Side-chain replacements in a minibinder against an Actinomyces DUF7426 family protein

The target was a DUF7426 family protein from Actinomyces.

Target sequence: MLDLTKYAPYEPLTLKIGDWEITSPVPNTRTGLIIQKFLDRVGDEAAGTAQDEVEIDGWPETNEELSKMLLGEAEYERLAASDCPASYIFLATQAALIYWANGGNEAAVEMFIAHAYPTEGAAPKGR

Starting binder sequence: QKQRSEEELKDIIEANLKLLLRQIEKRVKKMLENGDPDDAEEEVEEEEAAKNQLRAIMAEIEKEEQQ

This is the structural model for those sequences.
């Protein structure tokens, strides 16, 4: 018997937005397939070959359903039942999508967050 | 090799946001066509707020590209 649990490479994404800590679980197979379809359409947008009408099979019909898909139903319900601003839930959802669609890319998420919360006085690092 | 990852990340983020904006616009159109106007009003406002947030982020990214 071969147990590969210790070699599983995936960990949940944890985001801190203000005083809120929001997590996004590793996508399950259904979610992963939807995210891959989204990534394919993003590639079309980047290449300038996107069609006028874009259909993504399985894509959530509301931002609420998108948040549930990317943050998990339990985490979304916890946030929705709290004082968490709706904009934070949306921002976390978008960050999670970018993260998972790009293979768990922390740099992409950091860049996205930096433009969502531009900070005055942040010292620029070298190039 | 030079700044490829940073430029690639900005391109990826912009393409993601453009696609998301188009998806939100489609959802709003469906809400207005298929829903009860009174029930859809709150959902449309939430979707419009989401669009405004995404547009603001895109504008910040575009500003840095011009520099």
């Amino acid at each position: 018997m071969l147990d590969l649990t210790k070699y599983a490479p995936y960990e949940p994404l944890t985001l801190k937005i203000g005083d809120w800590e929001i997590t996004s679980p590793v996508p399950n197979t259904r979610t992963g397939l939807i995210i891959q379809k989204f990534l394919d359409r993003v590639g079309d947008e980047a290449a300038g070959t996107a069609q006028d009408e874009v259909e993504i099979d399985g894509w959530p019909e509301t931002n609420e359903e998108l948040s549930k898909m990317l943050l998990g139903e339990a985490e979304y319900e916890r946030l929705a039942a709290s004082d968490c601003p709706a904009s934070y839930i949306f921002l976390a959802t978008q960050a999670a999508l970018i993260y998972w669609a790009n293979g768990g890319n922390e740099a992409a998420v950091e860049m996205f967050i930096a433009h969502a919360y531009p900070t005055e006085g942040a010292a620029p690092k070298g190039r | 090799q030079k700044q490829r990852s940073e430029e690639e990340l900005k391109d990826i983020i912009e393409a993601n946001l453009k696609l998301l904006l188009r998806q939100i616009e489609k959802r709003v159109k469906k809400m207005l066509e298929n829903g009860d106007p009174d029930d859809a009003e709150e959902e449309v406002e939430e979707e419009e707020a989401a669009k405004n947030q995404l547009r603001a982020i895109m504008a910040e990214i575009e500003k840095e590209e011009q520099q």

All structures and outcomes here were computed, not measured in an experiment.

The first mutant, K10E/I61L, was predicted to bind more weakly than the starting design, which remained the parent. K10 in the binder's first helix had rested against target M111, and I61 in its second helix against target H115. The mutant could not be placed reliably on the target, so no contact explained the loss, and neither replacement could be singled out.

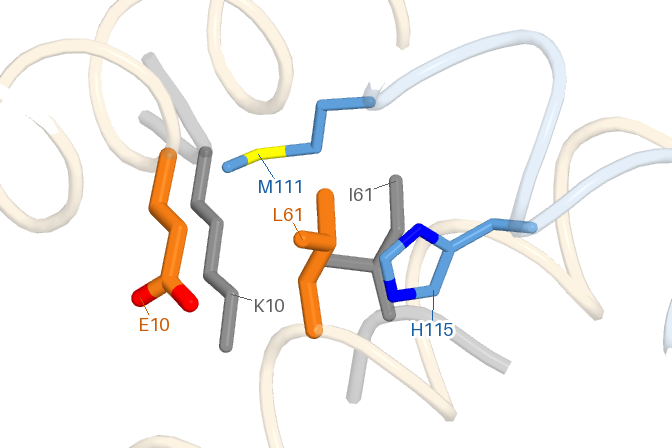
K10E/I61L near target M111 and H115, with old side chains gray, new ones orange and target residues blue. Each close-up shows one of several predicted models, with close polar atoms joined by dashes; a bond that most other predictions lack is treated as absent in the text.

L19V, in the first helix, increased predicted affinity and was carried forward. Like leucine, valine touched target F38, R41 and V42, but it met E45 in place of V54. Nearby, binder R22 traded hydrogen bonds to the target backbone for a salt bridge with target D52. A compact nonpolar side chain may have let the helix settle more comfortably.

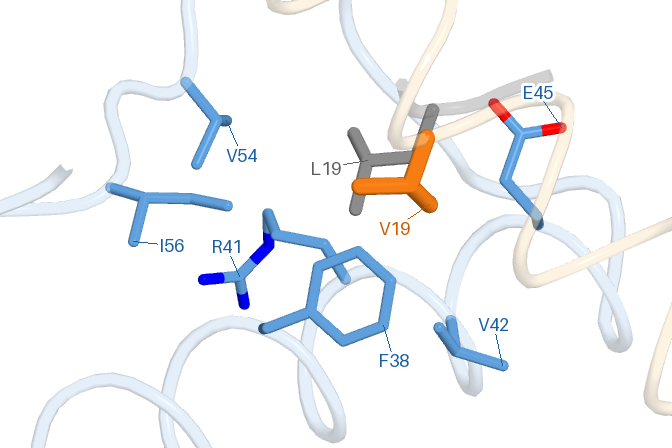
L19V beside target F38, R41, V42, E45, V54 and I56.

A15K/Q23L came out ahead in the prediction and became the parent. A15 had only grazed target V42 and E45, whereas lysine lay against A46. At binder position 23, leucine kept glutamine's contacts with target I56 and W59 and added F38 and V54. Exchanging an amide for a hydrocarbon plausibly suited this hydrophobic patch, although either replacement could have supplied the gain.

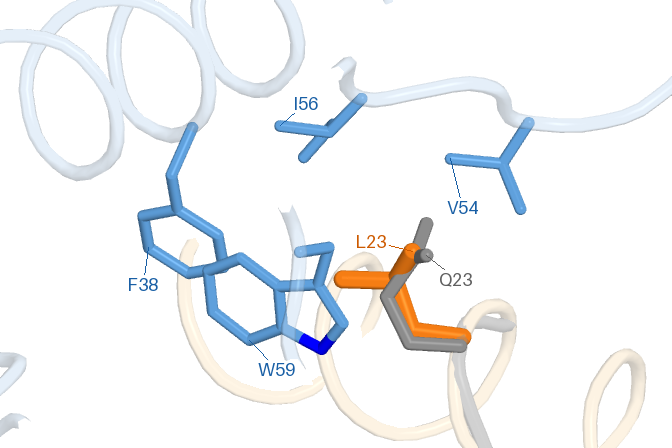
Q23L among target F38, V54, I56 and W59.

With L17R, predicted affinity decreased sharply, and the parent was kept. This first-helix leucine had packed against target F112, while the arginine mutant had no dependable bound arrangement. The cost of burying a long, charged side chain was a likely cause.

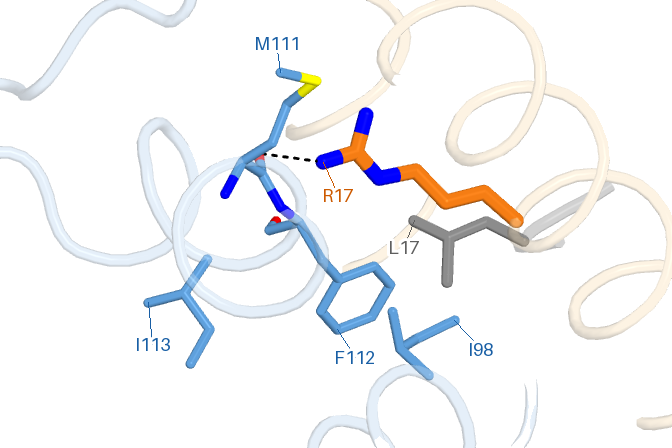
L17R with target I98, M111, F112 and I113.

L23W was predicted to diminish binding and was dropped. Tryptophan retained target W59 but lost leucine's contacts with F38, V54 and I56. The larger side chain thus reached less of the patch, perhaps because its rigid rings could not fit between those residues.

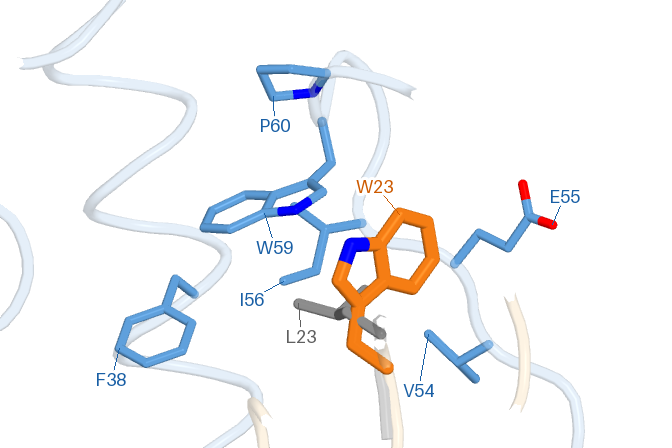
L23W near target F38, V54, E55, I56, W59 and P60.

V19Y/Q53M fell behind the parent in the prediction. Tyrosine gave up target E45, reached V54 and I56, and hydrogen-bonded to the V54 backbone, while binder K26 lost its own bond to that backbone. In the second helix, methionine packed against target S87, F90 and L91, which glutamine had only brushed. Tyrosine may have displaced a useful interaction, but its effect could not be separated from that of methionine.

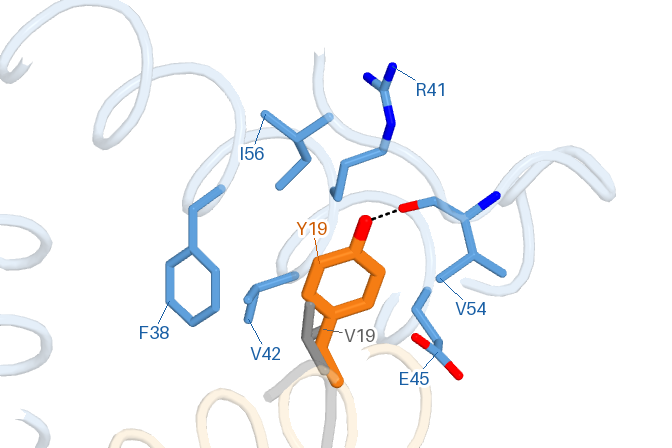
V19Y beside target F38, R41, V42, E45, V54 and I56.

I13V left predicted affinity essentially unchanged, so the parent stayed. Valine preserved this first-helix position's contacts with target M111 and F112 and also touched A108. The extra carbon of isoleucine appeared dispensable.

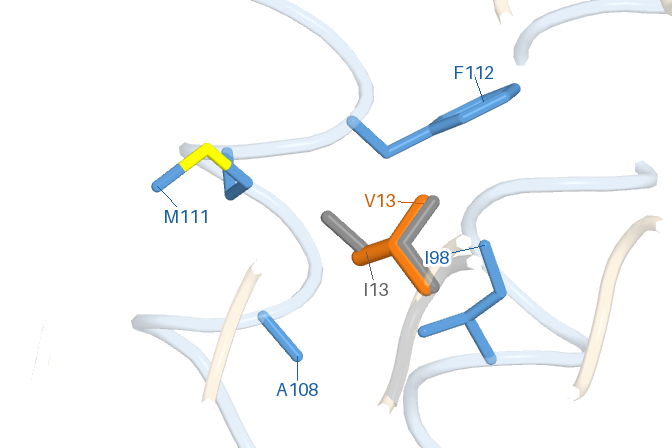
I13V with target I98, A108, M111 and F112.

L9I, a turn earlier in the helix, was predicted to bind about as tightly as the parent and was not retained. Both isomers lay against target A107, A108 and M111, suggesting that this nonpolar surface tolerated either pattern of branching.

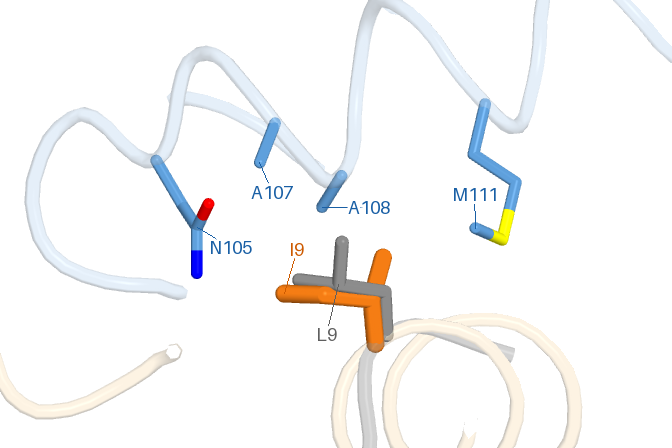
L9I near target N105, A107, A108 and M111.

I13L/L23M came out level in the prediction, leaving the parent in place. Leucine at binder position 13 added target I98 and A108 to M111 and F112, while methionine at 23 held target V54, I56 and W59 but lost F38. Both sites seemed to accept similarly sized hydrophobic residues, although opposing effects might have cancelled.

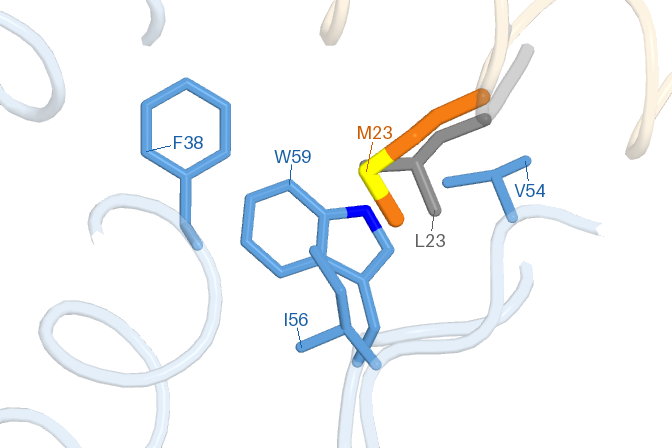
L23M among target F38, V54, I56 and W59.

K15F/I61T was predicted to bind far more weakly and was discarded. Phenylalanine kept target A46 and added E45, putting a nonpolar ring beside an acid while removing a positive charge. The smaller, more polar threonine failed to maintain isoleucine's contact with target H115. Binder N16 also lost its hydrogen bond to target N102. Either replacement, or both, could have been responsible.

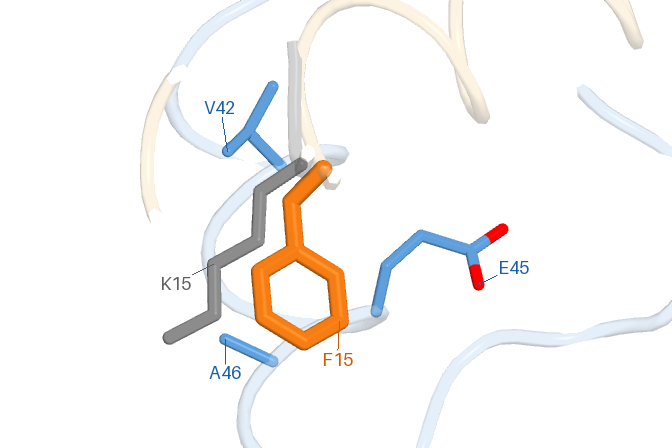
K15F beside target V42, E45 and A46.

L17W came out far behind the parent in the prediction. Where leucine had sat against target F112, tryptophan gave no trustworthy model of the complex. Together with L17R, this suggested a site with limited room, where hydrophobicity alone was not enough.

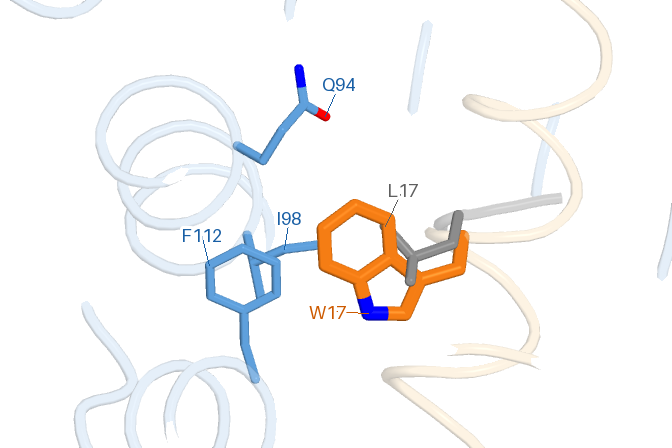
L17W with target Q94, I98 and F112.

K10L was predicted to boost binding and gave the next parent. Leucine lay against target M111 just as lysine had, presumably offering the methionine a better nonpolar partner. The second helix changed contacts too: binder E47 gained packing against target N63, while binder L54 lost target F90 and Q94.

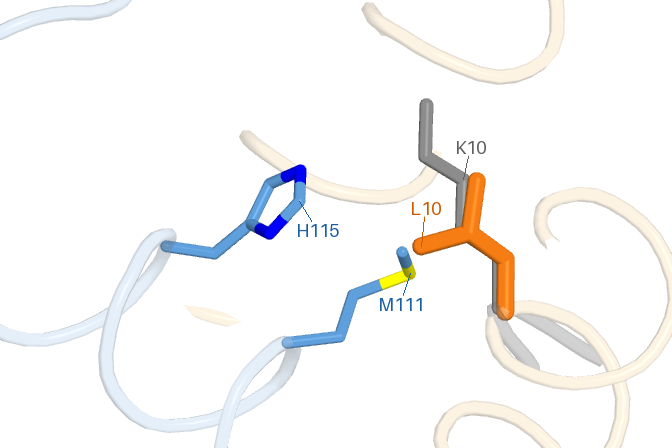
K10L near target M111 and H115.

Predicted affinity decreased with V19Q, and valine was retained. Glutamine still touched target F38, R41 and V42, but no longer E45. A flexible polar amide probably matched F38 and V42 less well, in keeping with the earlier preference for a small hydrophobic residue.

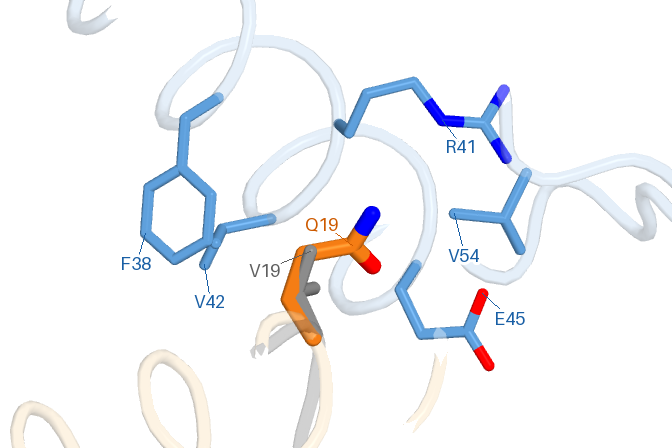
V19Q beside target F38, R41, V42, E45 and V54.

I24T/E46H was predicted to bind more tightly, and both replacements entered the parent. I24 in the first helix and E46 in the second had each made only marginal contact with target N63. Threonine had no consistent partner, but histidine packed against target F90, as binder A49 and Q53 now did too. Better coverage of that aromatic ring offered an explanation, though neither replacement was tested alone.

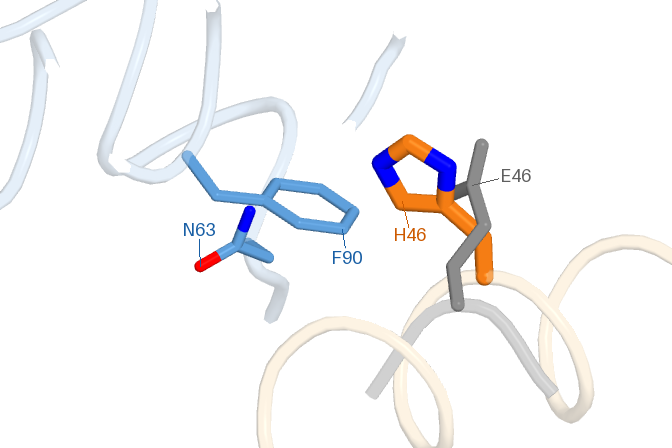
E46H with target N63 and F90.

I12Y, in the first helix, greatly decreased predicted affinity and was set aside. Isoleucine had skimmed target N102 and N105, whereas tyrosine packed against V42 and N102. Binder N16 lost its hydrogen bond to N102, as it had in K15F/I61T. The bulky ring may have made its new contacts at the expense of a more valuable polar one.

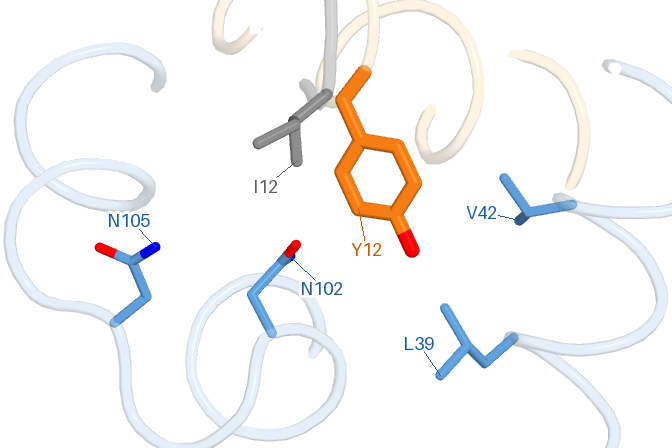
I12Y near target L39, V42, N102 and N105.

L17Q/Q53N was predicted to bind more weakly than the parent. Glutamine at binder position 17 still touched target F112 and added a hydrogen bond to Q94. The shorter asparagine at 53 kept a bond to target Q94 and met A116, but lost the bond to the S87 backbone and the packing against S87, F90 and L91. Binder E43 also took over from E47 at target T62 and N63, suggesting a shifted pose. Burying an amide, shortening residue 53, or both may have been costly.

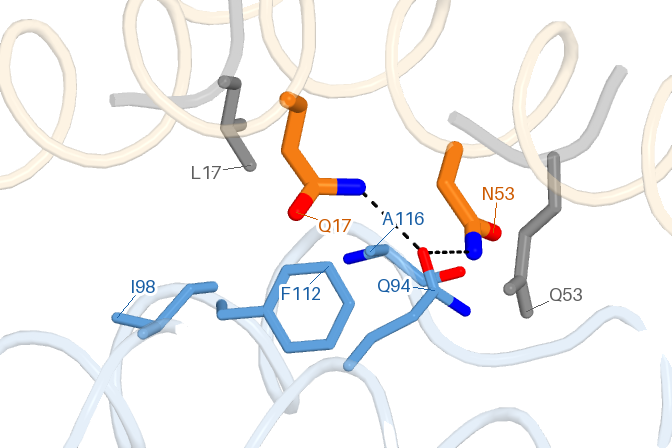
L17Q/Q53N with target Q94, I98, F112 and A116, the old binder superimposed on the new pose.

The best design was therefore K10L/A15K/L19V/Q23L/I24T/E46H. It had a confidently modelled interface and was predicted to bind far more tightly than the starting design.

Final binder sequence: QKQRSEEELLDIIEKNLKVLLRLTEKRVKKMLENGDPDDAEEEVEHEEAAKNQLRAIMAEIEKEEQQ

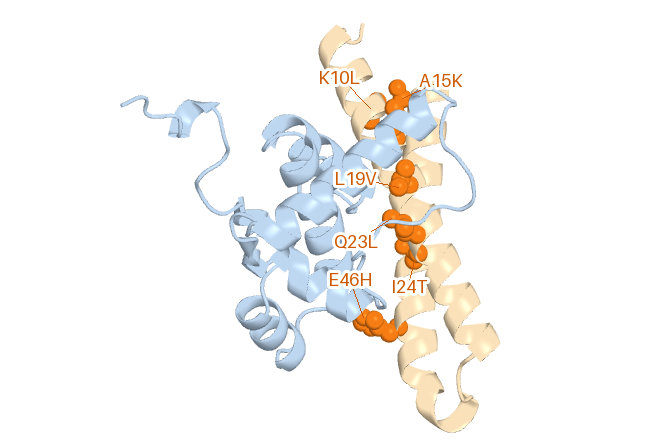
The final complex, with the target pale blue, the binder pale orange and side chains that differ from the start as orange spheres.

Against this target, the predictions favored a first helix with a face of modestly sized aliphatic residues. Binder positions 9, 10, 13 and 17 covered the target surface around A108, M111 and F112, with leucine preferred at 10 and 17 and some latitude at 9 and 13. Valine at 19, alongside L20 and leucine or perhaps methionine at 23, suited the patch around target F38, V42 and W59. Polar contacts accompanied this packing, from binder N16, R22 and K26 to target N102, E45 and E55, respectively. On the second helix, the favored design placed H46 and Q53 against target F90 and I61 against target H115, although these positions were varied only in paired replacements.

The predictions disfavored large aromatic residues at binder positions 12, 17 and 23, arginine at 17 and glutamine at 19. More tentatively, they argued against gaining new contacts at the cost of the hydrogen bonds made by binder N16 and K26.